The surface this antibody Fv covered on its target, a metallopeptidase family protein from Clostridia, was a set of strands flanked by helices and loops, with hydrophobic side chains lying among acidic ones. Every structure and verdict on binding here was a prediction about the interface, and none was tested by experiment.

The target sequence: MSVISIERFGDILDELAQELPGEFYDELNLGVCLEPSPKLHPQARGNDLYILGEYSCSSMGRGVVIYYGSFERLFGDLSEDGLKDEIRKTLRHEFRHHMEGRAGERGLEIEDENNLKGYLNS

The starting design: VH: EVQLQESGAELVRPGTSVKMSCKAAGYTFTKYFMGWVKQRPGHGLEWIGDINPRNGGTNYNEKFKGKATLTADTSSSTAYMQLSSLTSEDSALYYCARSKSRFIKIFAYWGQGTLVTVSA VL: DIVMTQSPASLSASVGETVTITCRASENLYQNLTWYQQKQGKSPQLLVYNRNDLAEGVPSRFSGSGSGTQFSLKINSLQPEDFGSYYCQHMYFLLYTFGTGTKLEIK

Co-folded model of the target and the binder:
Amino acid sequence: MSVISIERFGDILDELAQELPGEFYDELNLGVCLEPSPKLHPQARGNDLYILGEYSCSSMGRGVVIYYGSFERLFGDLSEDGLKDEIRKTLRHEFRHHMEGRAGERGLEIEDENNLKGYLNS
Amino acid sequence: EVQLQESGAELVRPGTSVKMSCKAAGYTFTKYFMGWVKQRPGHGLEWIGDINPRNGGTNYNEKFKGKATLTADTSSSTAYMQLSSLTSEDSALYYCARSKSRFIKIFAYWGQGTLVTVSA
Amino acid sequence: DIVMTQSPASLSASVGETVTITCRASENLYQNLTWYQQKQGKSPQLLVYNRNDLAEGVPSRFSGSGSGTQFSLKINSLQPEDFGSYYCQHMYFLLYTFGTGTKLEIK
């Protein structure tokens, strides 16, 4: 099993971050952070519900976290191109939270809650 | 080779301001956050804040809001920190530090430190 | 705020000994724990990150371990250049918290 290094992951993330319009970074004072550790969802029933990314809005400001360790655990068997597609999806999902949060919308939060309810009831 | 060269020691009076610099070399200045850290004997290390040189965005430790102001000049690849309303508690060694990578934000490269002495 | 307490605060050891320094956190840090080394009169230097990943150029006699709220830095077969101060540190979303520090002195 071949897993790309966190350094290579970071290079891919940099490429993907450059695809986003500059205004998407408005009010994102904490920027994008790549965390080496995985994050298991608190309500996971096994090693099968990892958090890939998070959008945070707190008294410190607004930021996006991408969890390298979670990708390693869930997508360790993907080709680099496949992994890049999953990183792109995750990054854009978190930025949509940012855009909705700035506009006062809750669409993605409701969708995430419904997906979790579906997991828990299966 | 990444190099962070900080400005020289400062002897200043209480109630004044001081502005120190951290000149970066050996990398693309705008790609990496620059942090600032305070060290007093017996008090260890304290994080002051960070700046993103690309867009000037800052993030401060609440303790240092109103005390420290971080800026960056991309044309000279230099980060600055200004300390205002100086007291004896501001006497310390101040480091600039660059993140390990663009997104791995731990401090991998450090300046030599700027000693600030506030004398009454 | 996260509080990070190191033990011991100071430690004397001889060249060739193996030592362990501990960092305890008031909250779960998962594996996101960093260690810095600061030699006397010098700037801090990154030693270990993500709990157990060695920074560039750090010899393999250094190792990190732990998770959650308790972490350790182990130094096998101390060398003269290993004496100095060691700080644990946590960072999440650019909120940095340093541990209280451990001074490692030559016996």
């Amino acid at each position: 099993m071949s897993v790309i290094s966190i350094e290579r992951f970071g290079d891919i993330l940099d490429e993907l971050a450059q695809e986003l319009p500059g205004e998407f970074y408005d009010e994102l004072n904490l920027g994008v952070c790549l965390e080496p550790s995985p994050k298991l969802h608190p309500q996971a029933r096994g090693n099968d519900l990892y958090i890939l990314g998070e959008y945070s809005c707190s008294s410190m400001g607004r930021g996006v976290v991408i969890y390298y360790g979670s990708f390693e655990r869930l997508f360790g068997d993907l080709s680099e191109d496949g992994l890049k597609d999953e990183i792109r999806k995750t990054l854009r999902h978190e930025f949509r939270h940012h855009m909705e949060g700035r506009a006062g919308e809750r669409g993605l939060e409701i969708e995430d809650e419904n997906n979790l309810k579906g997991y828990l009831n299966s | 080779e990444v190099q962070l060269q900080e400005s020289g020691a400062e002897l200043v009076r209480p109630g004044t301001s001081v502005k120190m610099s951290c000149k970066a070399a050996g990398y693309t200045f705008t790609k990496y956050f620059m942090g600032w850290v305070k060290q007093r004997p017996g008090h260890g290390l304290e994080w002051i804040g960070d700046i993103n040189p690309r867009n000037g965005g800052t993030n401060y430790n609440e303790k240092f809001k109103g005390k420290a102001t971080l800026t960056a000049d991309t044309s000279s690849s230099t980060a600055y920190m200004q300390l205002s309303s100086l007291t004896s508690e501001d006497s310390a060694l101040y480091y600039c530090a660059r993140s390990k990578s663009r997104f791995i934000k731990i401090f991998a490269y450090w300046g030599q430190g700027t000693l600030v002495t506030v004398s009454a | 705020d996260i509080v990070m307490t190191q033990s011991p605060a100071s430690l004397s050891a001889s060249v060739g000994e193996t030592v362990t320094i501990t960092c305890r956190a008031s909250e779960n840090l998962y594996q996101n724990l960093t260690w810095y080394q600061q030699k006397q009169g010098k700037s801090p230097q990154l030693l270990v990150y993500n709990r157990n990943d060695l920074a560039e150029g750090v010899p393999s006699r250094f190792s990190g371990s732990g998770s959650g709220t308790q972490f350790s830095l182990k130094i096998n077969s101390l060398q003269p250049e290993d004496f100095g101060s060691y700080y644990c540190q946590h960072m999440y979303f650019l909120l940095y918290t340093f541990g209280t520090g451990t001074k490692l002195e030559i016996k």

Numbering ran sequentially along each chain, with no antibody scheme. At the outset, CDR-H3 lay across target helix residues I6 to A17 and the strand at V32 to L34, while CDR-L3 reached target L30, E35 and the region around V65. Each round modified the reference, meaning the best design up to then.

## Round 1: light-chain Q31L

We began with light-chain Q31L, which was predicted to bind much worse. This CDR-L1 glutamine had only grazed target S37 and P38, yet with leucine the complex could not be modelled reliably. Such faint contacts did not explain the loss.

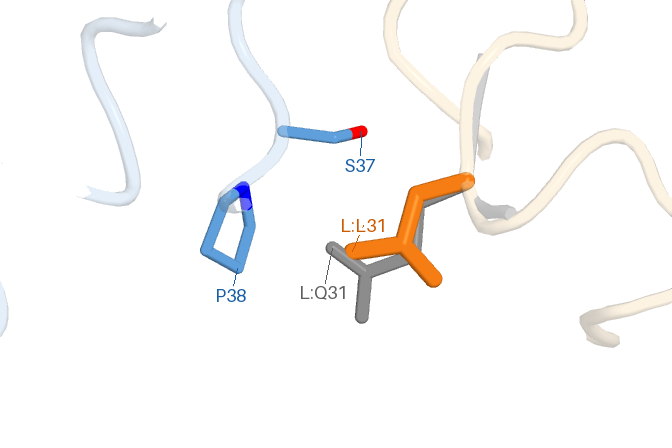
Light-chain Q31L laid onto the earlier pose, with the old side chain gray, the new one orange and target S37 and P38 blue. Only one of the repeated predictions is pictured each time, with dashes for its possible hydrogen bonds; the text counts only contacts that most of the models share.

## Round 2: heavy-chain F33E and F103E

With heavy-chain F33E and F103E, the modelled interaction became much weaker. Heavy-chain F33 had rested on target G31, and heavy-chain F103 on target L13, D14, A17 and V32, with a backbone hydrogen bond to L34. No trustworthy pose remained. A carboxylate probably suited that hydrophobic, acid-edged patch poorly, though neither replacement was tested alone.

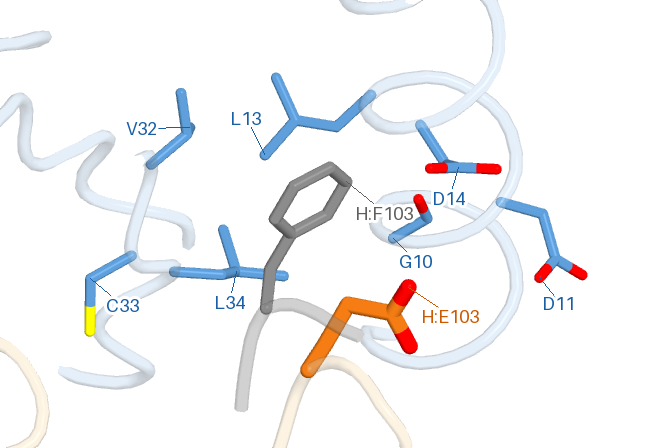
Heavy-chain F103E with target L13, D14, V32 and L34.

## Round 3: heavy-chain F103G and K105S

Heavy-chain F103G and K105S, both in CDR-H3, gave a design predicted to bind far worse. Glycine removed the ring between helix and strand, while serine replaced a lysine that had touched target C33 and hydrogen-bonded to the V32 backbone. Either loss might explain why the binder's placement became uncertain.

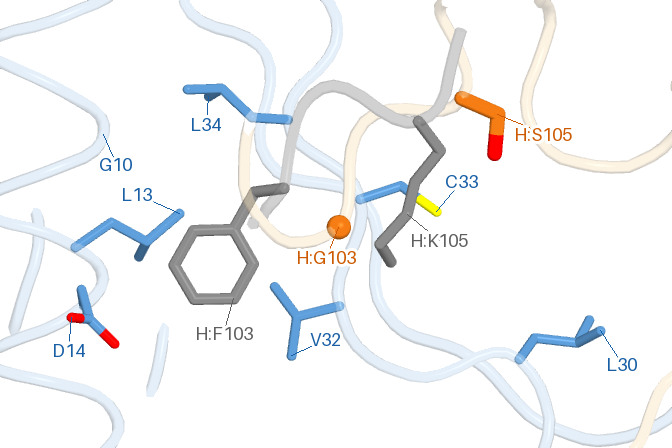
Heavy-chain F103G and K105S laid onto the earlier pose, with target L13, D14, V32 and C33.

## Round 4: heavy-chain R102P and I104F

Next came heavy-chain R102P and I104F, and the modelled interaction grew stronger. Proline gave up the arginine's salt bridge to target D14 and only brushed D14 and V32. Phenylalanine kept the contact with target I6 and reached P36 too. The wider packing may have outweighed the lost charge pair, or proline may have stiffened CDR-H3. Both replacements entered the reference.

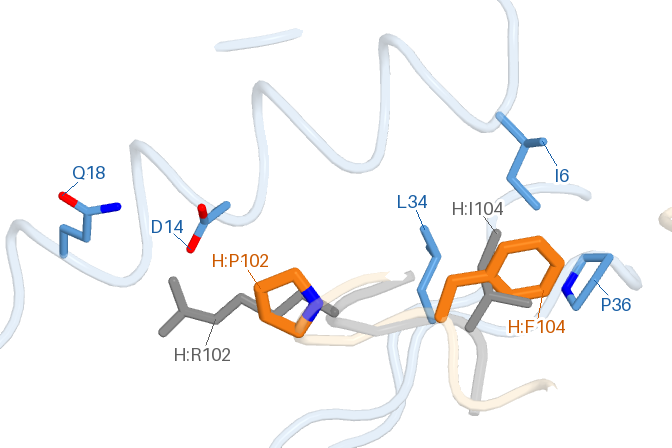
Heavy-chain R102P and I104F with target I6, D14, L34 and P36.

## Round 5: light-chain D53N

Light-chain D53N, in CDR-L2, was predicted to bind much worse. The aspartate had scarcely met target I6, but its neutral counterpart left no dependable pose. The contacts offered no reason why.

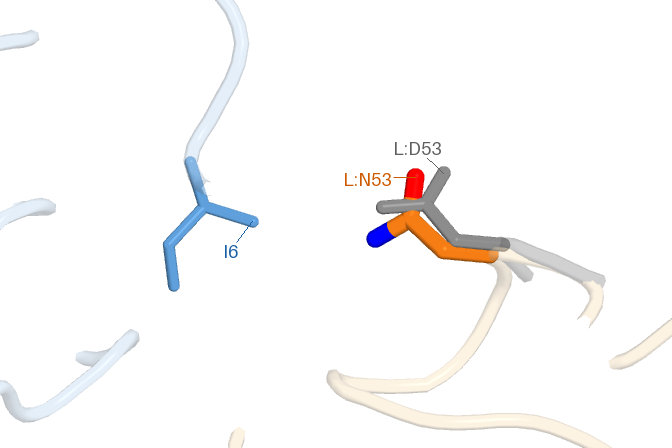
Light-chain D53N laid onto the earlier pose beside target I6.

## Round 6: light-chain Y30S and L95H

Pairing light-chain Y30S with L95H made the modelled interaction far weaker. The tyrosine had lain against target S37 and P38, and the leucine had skimmed target M60. The variant could not be placed with confidence, perhaps because both replacements reduced nonpolar surface.

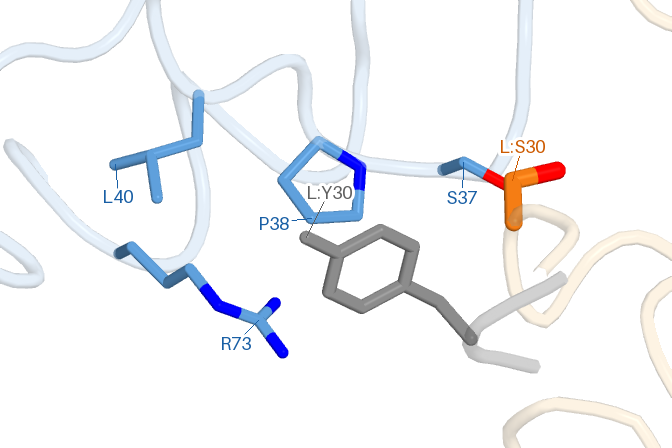
Light-chain Y30S laid onto the earlier pose, with target S37, P38, L40 and R73.

## Round 7: heavy-chain K31R and light-chain N32R

The design with heavy-chain K31R and light-chain N32R was predicted to bind far worse. In the reference, the lysine formed a salt bridge with target D14 and the asparagine sat against target P36. Arginine may have been too bulky beside that proline, but with two changes and no reliable pose, this remained a guess.

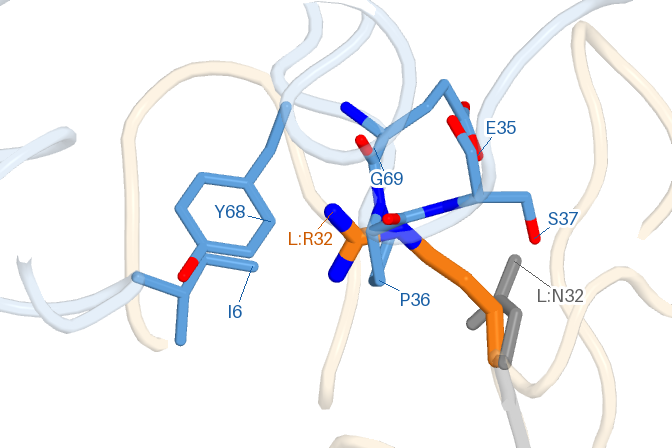
Light-chain N32R laid onto the earlier pose, with target E35, P36, S37 and Y68.

## Round 8: light-chain L94F

Light-chain L94F, in CDR-L3, strengthened the modelled interaction. Leucine had reached only target L30, whereas phenylalanine also met C33, G63 and V65, apparently filling a hydrophobic patch more completely.

Its neighbours adjusted. Heavy-chain K105 moved its hydrogen bond from the backbone of target V32 to that of L30, light-chain F93 exchanged target L30 for E54, and light-chain Y92 lost its hydrogen bond to target Y67. This design became the reference.

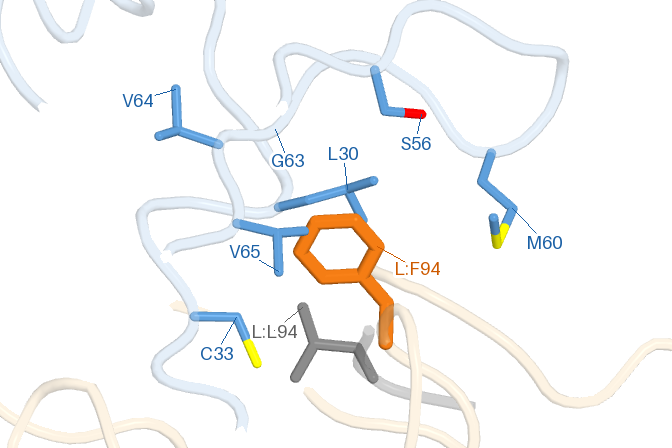
Light-chain L94F with target L30, C33, G63 and V65.

## Round 9: light-chain M91K

In the same loop, light-chain M91K was predicted to bind much worse. Methionine had packed against target C33. Lysine instead formed a salt bridge with target E35, and light-chain F93 lost contact with target E54. The new charge pair seemingly could not repay the lost packing.

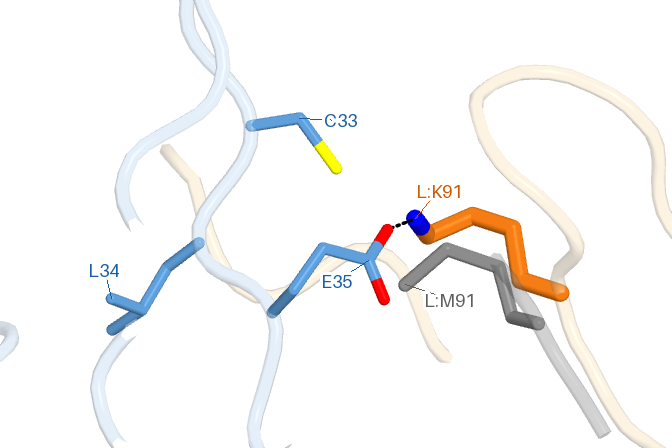
Light-chain M91K with target C33, L34 and E35.

## Round 10: heavy-chain F103H and light-chain Y92H

With heavy-chain F103H and light-chain Y92H, the design was predicted to bind better. Heavy-chain H103 preserved the phenylalanine's contacts and added a hydrogen bond to the backbone of target V32. Light-chain H92 traded packing against target Y67 for packing and a hydrogen bond with E35.

Elsewhere, light-chain Q31 gained a hydrogen bond to target E72 and heavy-chain F104 reached target L34, while heavy-chain K31 lost its salt bridge. Rings that can both pack and donate a hydrogen bond plausibly suited these partly polar sites. Both replacements were carried forward, their separate contributions unknown.

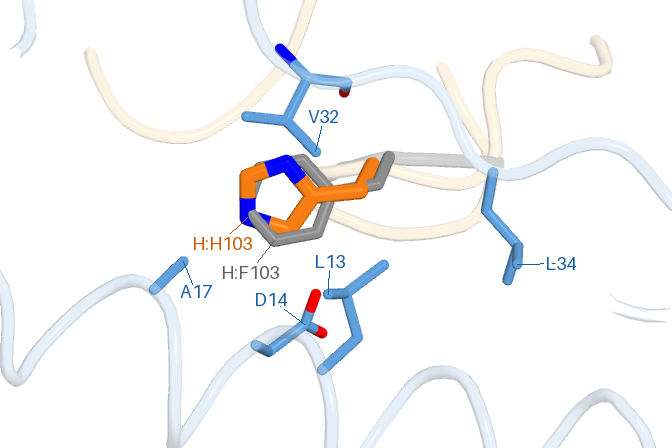
Heavy-chain F103H with target L13, D14, A17, V32 and L34.

## Round 11: light-chain Q31L and H92Y

Light-chain Q31L and the reversion H92Y left the modelled interaction much weaker. The glutamine had hydrogen-bonded to target E72 and the P36 backbone, whereas leucine found no lasting contact. Tyrosine still lay against target E35, but without the histidine's hydrogen bond. Losing these polar links together was the likely cause.

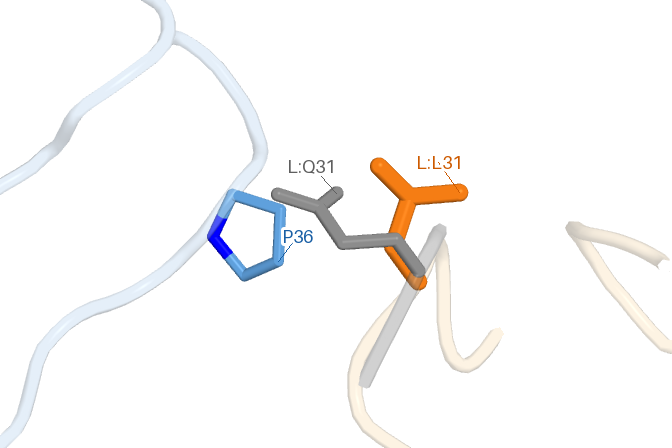
Light-chain Q31L beside target P36, with the old binder laid onto the new pose.

## Round 12: heavy-chain F104L and light-chain F94L

Heavy-chain F104L combined with light-chain F94L was predicted to bind worse. The heavy-chain leucine kept target I6 and P36 but missed L34, and the light-chain leucine retained only target L30. Heavy-chain K31 regained its salt bridge to target D14, yet the broader coverage of the rings appeared to matter more.

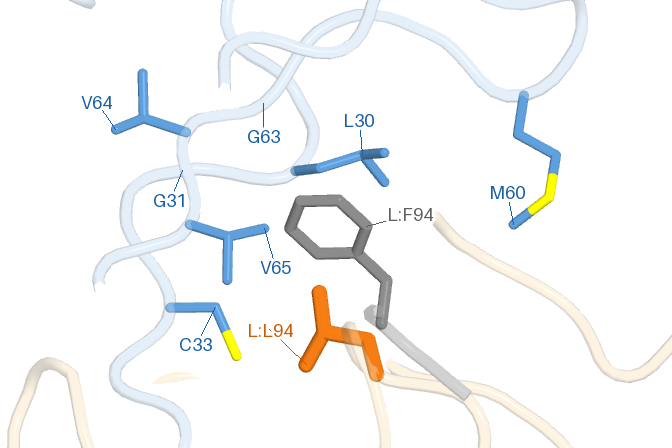
Light-chain F94L with target L30, C33, G63 and V65.

## Round 13: light-chain Q31L and F93L

After light-chain Q31L and F93L, the modelled interaction was far weaker. The glutamine's hydrogen bonds vanished again. Light-chain L93 kept its backbone hydrogen bond to target E35 but lost the ring's packing against E54, S56, M60 and V65. Leucine was probably too small to span that surface.

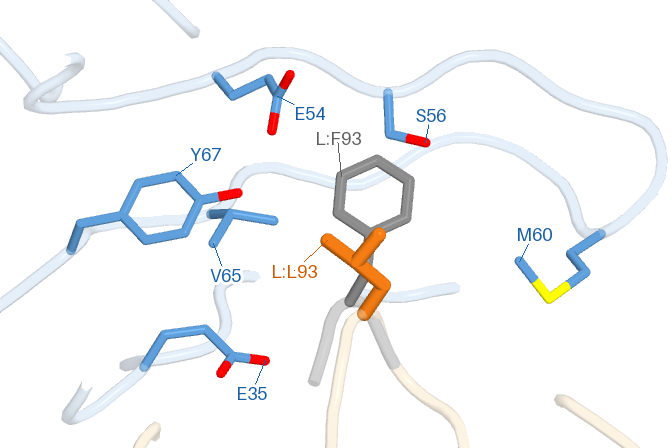
Light-chain F93L with target E35, E54, S56, M60 and V65.

## Round 14: light-chain Q31L

Light-chain Q31L, now alone on the current reference, was predicted to bind worse. Leucine merely grazed target S37, and its side chain could not hydrogen-bond to target P36 or E72. Light-chain Y30 and N32 also lost some packing. The drop was smaller than in rounds 11 and 13, suggesting that light-chain H92Y and F93L had each added a cost.

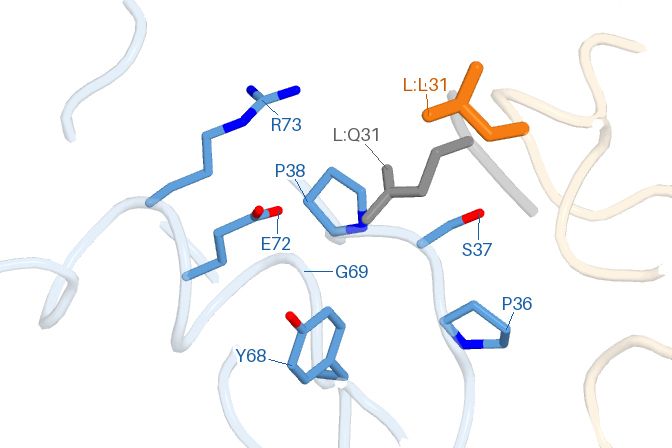
Light-chain Q31L with target P36, S37, P38 and E72.

## Round 15: heavy-chain K31R

Heavy-chain K31R, in CDR-H1, left the modelled interaction essentially unchanged. Arginine formed a salt bridge with target D14 where lysine had no stable contact, while heavy-chain F104 slipped off target L34. The reference stayed. This pointed toward light-chain N32R as the trouble in round 7, although the background had since changed.

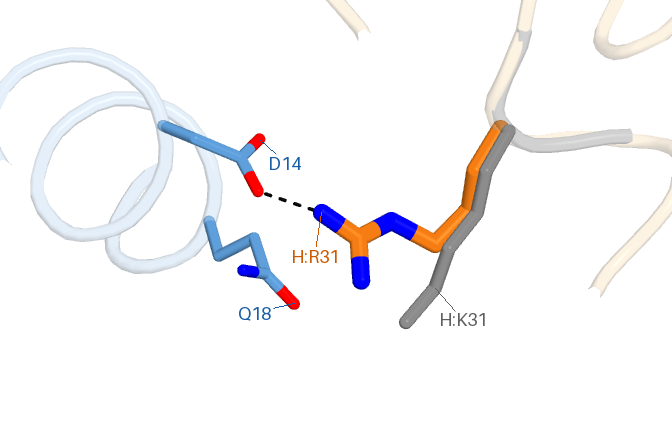
Heavy-chain K31R with target D14 and Q18.

## Round 16: light-chain D53F

With light-chain D53F, the design was predicted to bind worse. Aspartate had lightly touched target I6, and phenylalanine found no steady partner. Light-chain Q31 lost its bond to target E72, and light-chain N32 and Y49 lost packing, so the effect may have been indirect.

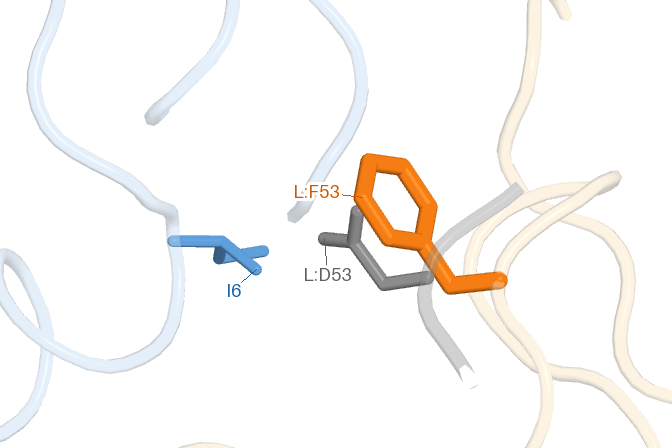
Light-chain D53F beside target I6.

## What the predictions favored

The best design overall came from round 10: VH: EVQLQESGAELVRPGTSVKMSCKAAGYTFTKYFMGWVKQRPGHGLEWIGDINPRNGGTNYNEKFKGKATLTADTSSSTAYMQLSSLTSEDSALYYCARSKSPHFKIFAYWGQGTLVTVSA VL: DIVMTQSPASLSASVGETVTITCRASENLYQNLTWYQQKQGKSPQLLVYNRNDLAEGVPSRFSGSGSGTQFSLKINSLQPEDFGSYYCQHMHFFLYTFGTGTKLEIK

It carried heavy-chain R102P, F103H and I104F with light-chain Y92H and L94F. Its interface was modelled with confidence, and it was predicted to bind far better than the start.

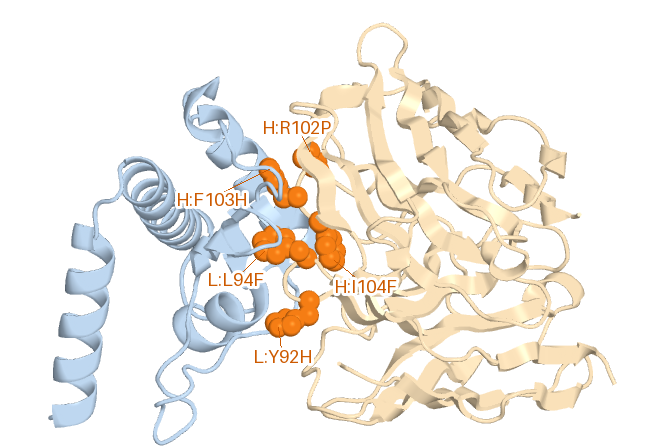
The whole final complex, with the target pale blue, the binder pale orange and side chains that differed from the start as orange spheres.

So what did this target want? The predictions favored rings around the target strand from V32 to E35. Phenylalanine suited heavy-chain 104, over target I6 and P36, and light-chain 93 and 94, around target V65. Histidine was favored where packing and hydrogen bonding coincided, at heavy-chain 103 and light-chain 92. Among the gains, only light-chain L94F was tested alone.

Around that core, the models preferred glutamine at light-chain 31 for target P36 and E72, methionine at light-chain 91 against target C33 and, for unclear reasons, aspartate at light-chain 53. They argued against shrinking the rings or putting charges into hydrophobic contacts. Acidic as this surface was, an added salt bridge never came with better predicted binding, so the predictions favored broad packing supported by well-placed hydrogen bonds.